# Fitting a nanobody to a nuclear transport factor 2 family protein

This site posed a problem of mixed chemistry. Methionine, leucine and phenylalanine side chains offered nonpolar surface to cover, while a neighbouring helix end and loop presented charges and backbone polar groups. A binder had to accommodate both without crowding either.

The target was a nuclear transport factor 2 family protein from Alteromonadales, possibly a single domain of it: MTNLNTHENDVKQTIERLIQTASHYDLDALDKIYHDQMEVVMVDPSGQVHTADKISFKEMIQARKDEDAPMNTWVQFHHIQANAENGLVVLSRKNNLAGQDMLLNLSIDLKFEDQRWQVIREVIFLHPEIS

The starting binder was a nanobody (VHH): QVQLVESGGGLVQAGGSLRLSCAASGYTSRINSAGWFRQAPGKEREGVAAMDDFFGFTLYADSVKGRFTISRDKGKNTVYLQMDSLKPEDTATYYCAASVSTRHHGPSLHWGQGTQVTVSS

All structures and outcomes here were computed, and none was measured. Residues are numbered sequentially along each chain, not by an antibody scheme. Each design made swaps in the reference, the best binder up to that point, and was compared with it.

## Design 1: G35I and D52I

Swapping G35I in CDR1 and D52I in CDR2 made predicted binding much weaker. G35 had grazed target A98, and D52 had rested against target L97. With both isoleucines present, the binder could not be placed reliably. Branched side chains may have crowded this area, though neither swap could be blamed individually.

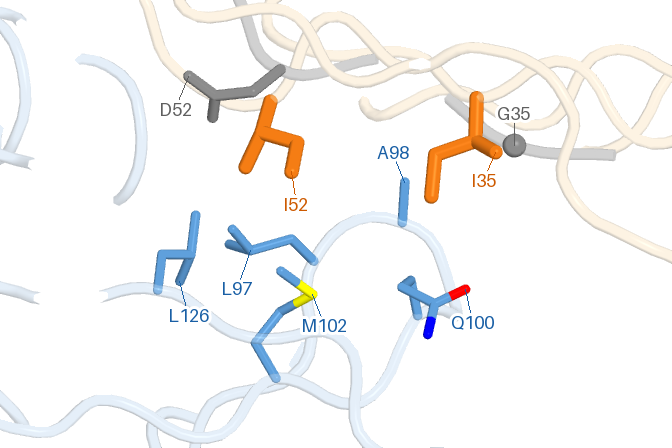
G35I and D52I near target L97 and A98, with old side chains in gray, new ones in orange and target residues in blue. Each close-up shows one of several predicted models, with close polar atoms joined by dashes; the text goes by what most predictions agree on, which may be fewer bonds.

## Design 2: F57V and G106V

With F57V in CDR2 and G106V in CDR3, the design was inferior by the score. The binder's F57 ring had covered target M42, D44, H50, L97 and L126, while G106 had only brushed target E67 and A69. No dependable complex emerged. Valine was probably too small to replace the ring, but restricting the flexible glycine could also have mattered.

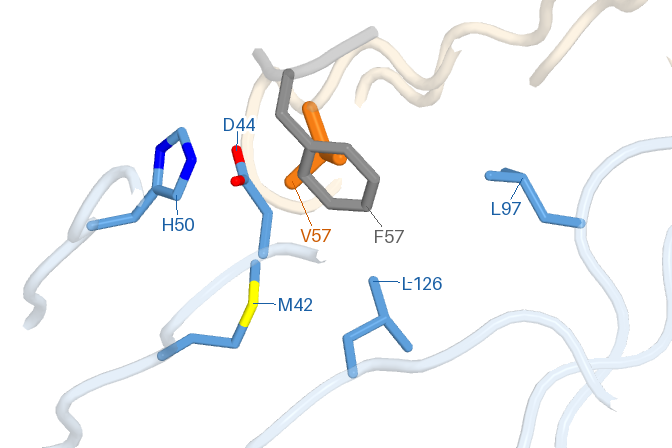
F57V with target M42, D44, H50, L97 and L126.

## Design 3: F55W

The CDR2 swap F55W improved the modelled interface. Phenylalanine had contacted target V40, M42 and H50. Tryptophan lost V40 in this model but kept the others, including the backbone hydrogen bond to H50, and reached target T51, A52, F57 and M60. Its larger ring apparently bridged strand and helix, burying more nonpolar surface. This design became the reference.

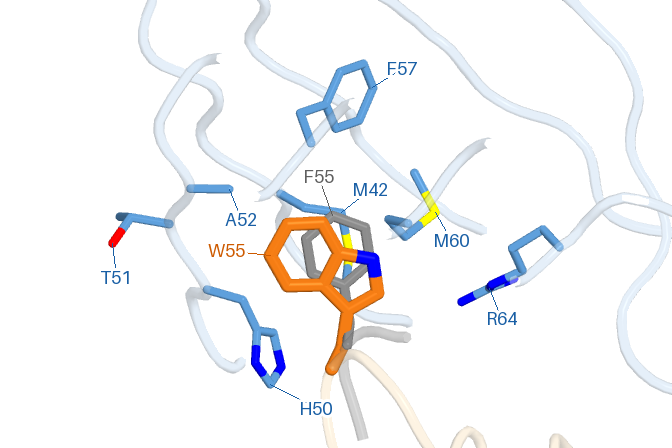
F55W with target M42, H50, T51, A52, F57 and M60.

## Design 4: D52Y

Predicted binding was much weaker after D52Y in CDR2. Aspartate had sat against target L97, whereas tyrosine left the binding arrangement uncertain. A nearby leucine can make an aromatic ring look attractive, but there was probably too little room for one.

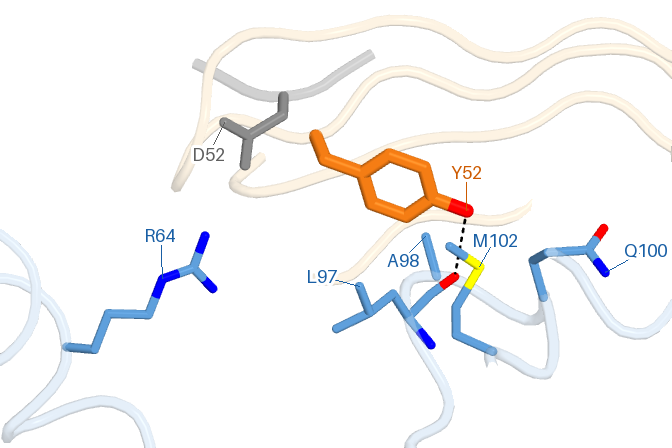
D52Y near target R64, L97 and A98.

## Design 5: L59Y

L59Y, in CDR2, left the score essentially level. Leucine had touched target P45 and M102; tyrosine kept P45 and exchanged M102 for P128. One nonpolar contact seemed to compensate for the other, and the reference retained leucine.

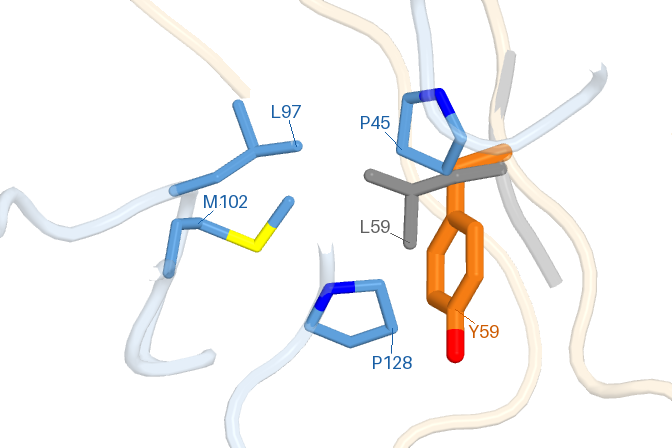
L59Y with target P45, M102 and P128.

## Design 6: F54W and A97N

The modelled interface deteriorated with F54W in CDR2 and A97N in CDR3. Tryptophan extended the old contact with target M60 to I61 and R64, while the binder's residue 97 traded a faint contact with target A98 for one with G99.

The binder also shifted. Its A50 gained target Q100, but its D52 and F57 lost target L97, and its L109 lost target A98. These losses plausibly outweighed the gains, whichever swap caused them.

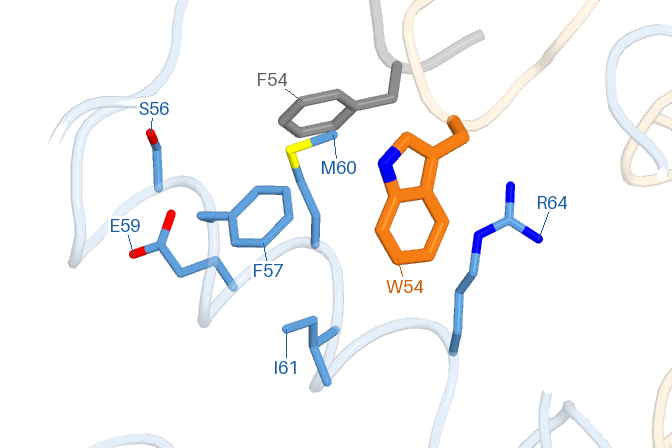
F54W with target M60, I61 and R64.

## Design 7: G35F

G35F in CDR1 was far inferior by the score. Glycine had just reached target A98, and phenylalanine yielded no trustworthy placement. Tested alone, this swap suggested that the absence of a side chain was useful, leaving room for the target loop or the nanobody's own fold.

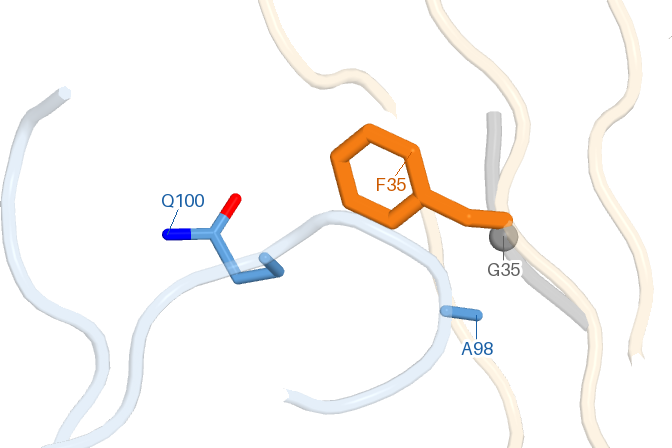
G35F near target A98 and Q100.

## Design 8: W55Q

After W55Q in CDR2, the modelled interface deteriorated sharply. Tryptophan had spanned target M42, H50, T51, A52, F57 and M60; with glutamine, the prediction no longer settled on a convincing complex. A flexible polar amide was presumably a poor substitute for a broad aromatic face.

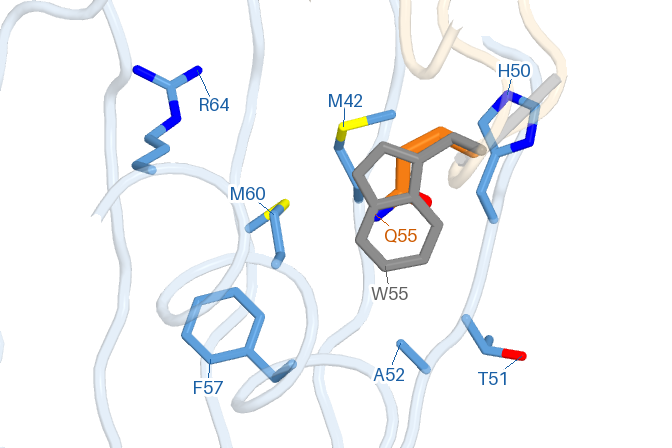
W55Q with target M42, H50, F57 and M60.

## Design 9: P107R

P107R in CDR3 made predicted binding much stronger. Proline had leaned on target K65, whereas arginine formed a hydrogen bond to the backbone of target A63. Helix ends can expose carbonyl oxygens that suit a long hydrogen-bond donor, and removing proline may also have let CDR3 adjust. The reference now carried W55 and R107.

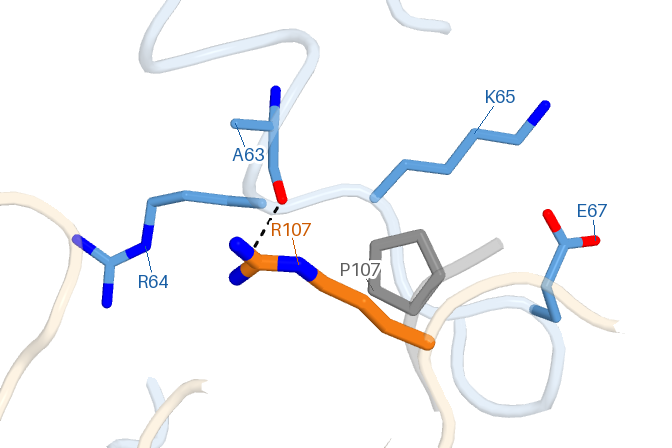
P107R with target A63, R64, K65 and E67.

## Design 10: S33D and F54E

Together, S33D in CDR1 and F54E in CDR2 were superior by the score. Serine had only skimmed target L97 and A98, while aspartate sat more firmly against L97. Glutamate gave up phenylalanine's contact with target M60 but stayed against R64.

Extra negative charge may have complemented that arginine, although E54 formed no salt bridge here and the swaps' contributions could not be separated. Both joined the reference, in which the binder's D52 made a salt bridge with target R64.

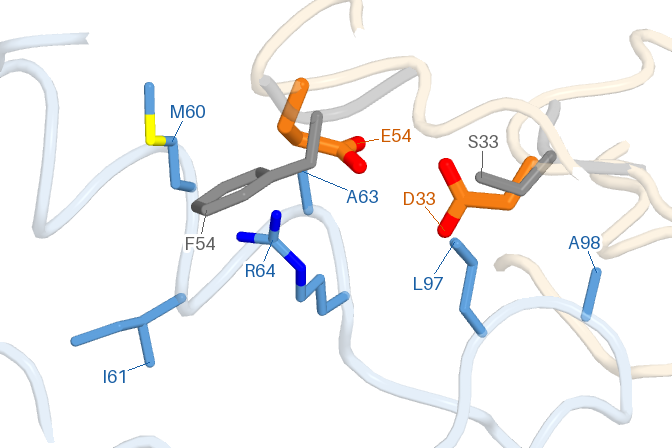
S33D and F54E with target M60, R64, L97 and A98.

## Design 11: A50K

Predicted binding was weaker with A50K in CDR2. Lysine kept alanine's contact with target L97 and added Q100, but the binder's L59 lost target M102. A long, charged side chain may have been awkward in this largely nonpolar area.

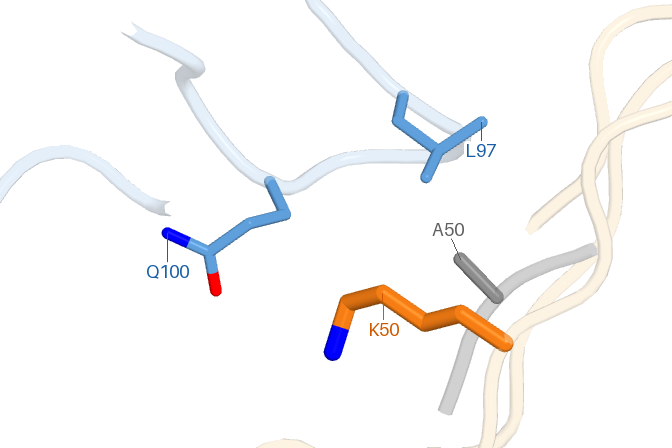
A50K with target L97 and Q100.

## Design 12: D52W

D52W in CDR2 caused a large deterioration of the modelled interface. Tryptophan touched target L97 and L126 but sacrificed aspartate's salt bridge with R64. The binder's E54 took over that bridge, and its F57 gained target H50. However, binder A50 and F57 both lost target L97, and L59 lost target M102. As with tyrosine, excess bulk was a likely cause.

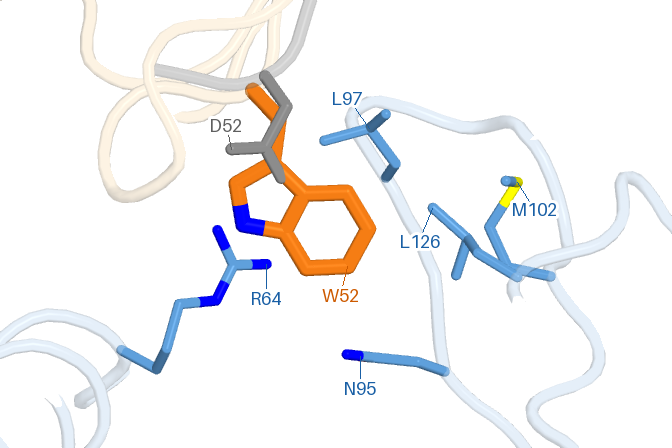
D52W with target R64, L97, M102 and L126.

## Design 13: F57E

The CDR2 swap F57E proved far inferior by the score. The ring had lain across target M42, D44, P45, L97 and L126, and without it no reliable complex was predicted. Glutamate would have brought charge into a mostly hydrophobic patch, where target D44 could also repel it.

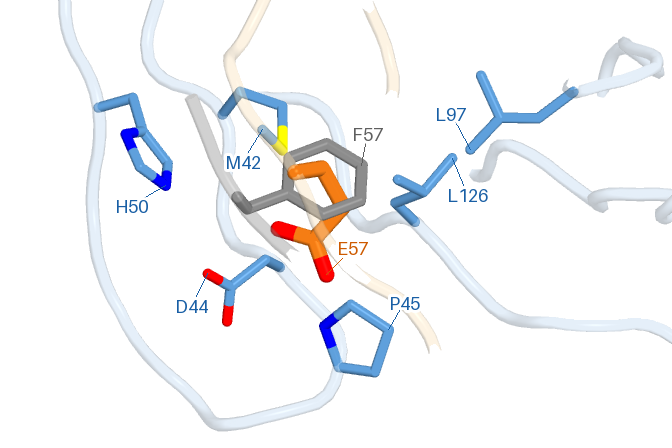
F57E with target M42, D44, P45, L97 and L126.

## Design 14: G35V and L109M

Combining G35V in CDR1 with L109M in CDR3 left predicted binding much weaker. Valine pressed closer to target A98 than glycine had. Methionine kept leucine's A98 contact but lost its backbone hydrogen bond to target D66.

Binder E54 gained a salt bridge with target R64, and G106 a backbone hydrogen bond to target E67. Meanwhile, binder F37, A50 and W55 lost target A98, L97 and V40, respectively. Crowding at position 35 would fit the earlier results, though L109M may have contributed.

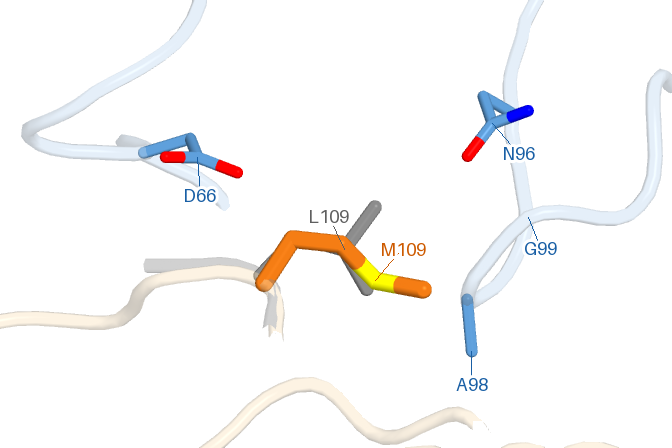
L109M with target D66, A98 and G99.

## Design 15: G106P and R107A

The modelled interface deteriorated when CDR3 received G106P and R107A. Proline made fuller contact with target E67 than glycine had. In the reference, arginine had lain along target A63, R64 and K65, hydrogen bonding to the A63 backbone and, through its own backbone, to that of E67. Alanine merely grazed target K65 and D66. The lost bonds offered a likely explanation, although proline could also have constrained the loop.

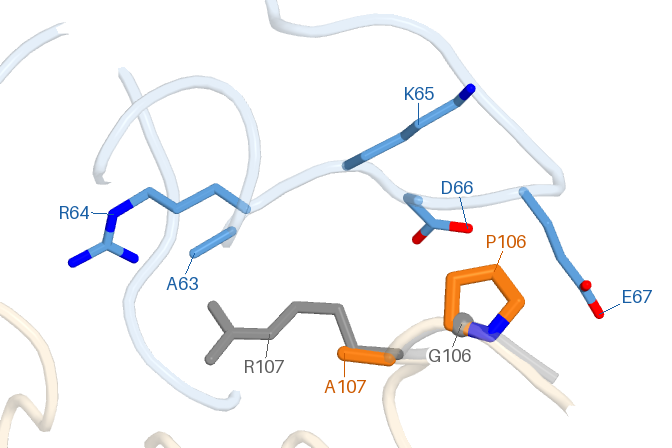
G106P and R107A with target A63, K65, D66 and E67.

## Design 16: R107Q and S108H

Predicted binding was about unchanged by R107Q and S108H in CDR3. Glutamine preserved the hydrogen bond to target A63, and its backbone bonded to K65 instead of E67. Histidine kept serine's contact with target D68 but moved the hydrogen bond from D68 to D66. Binder L59 lost target P45.

Hydrogen bonding at position 107 may therefore have mattered more than charge, unless histidine masked a loss. Neither swap was retained.

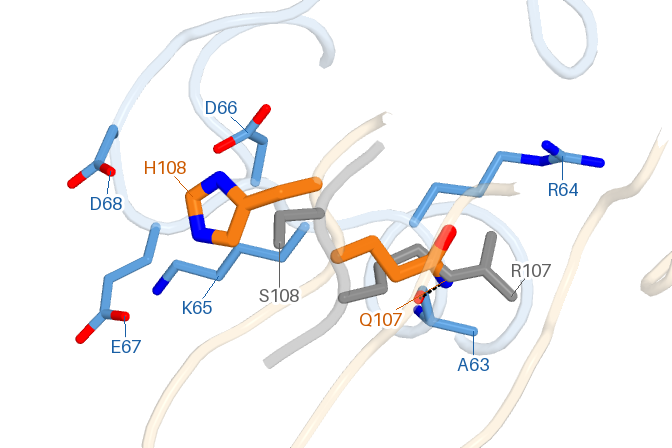
R107Q and S108H with target A63, K65, D66, E67 and D68.

## What this target wants from a binder

Design 10 was the best overall, carrying S33D, F54E, F55W and P107R. Its predicted binding was much stronger than that of the starting nanobody, and its interface was modelled with confidence.

Final sequence: QVQLVESGGGLVQAGGSLRLSCAASGYTSRINDAGWFRQAPGKEREGVAAMDDEWGFTLYADSVKGRFTISRDKGKNTVYLQMDSLKPEDTATYYCAASVSTRHHGRSLHWGQGTQVTVSS

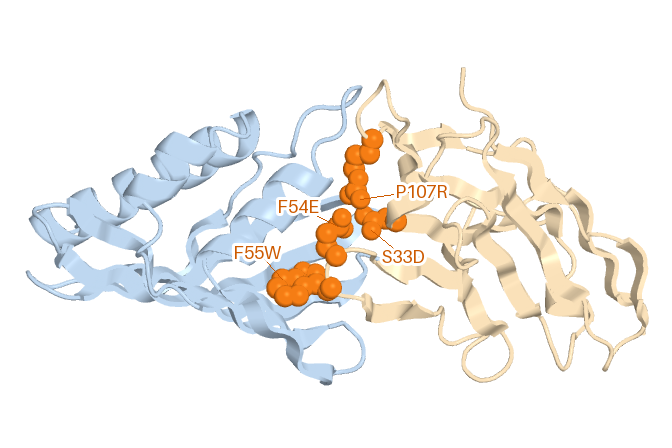
The final complex, with the target in pale blue, the binder in pale orange and side chains that differ from the start as orange spheres.

The predictions favored an aromatic core in CDR2: tryptophan at binder position 55, spanning target M42, H50, F57 and M60, and phenylalanine at binder position 57, covering target M42, L97 and L126. Position 59 accepted leucine or tyrosine.

Around that core, they favored polar partners. Binder position 107 suited a long donor reaching the target A63 backbone, with arginine best supported. The compact D52 paired with target R64, and D33 and E54 were favored as a pair. Binder S108 and L109 hydrogen bonded to target D68 and D66, while framework F37 and W111 lay against the target loop around G99.

The predictions argued against adding bulk at binder positions 35 and 52, placing lysine at 50, or replacing the rings at 55 and 57 with polar side chains. They favored preserving the close fit around target L97 and A98, since designs that lost contacts there fared worse even when they gained others.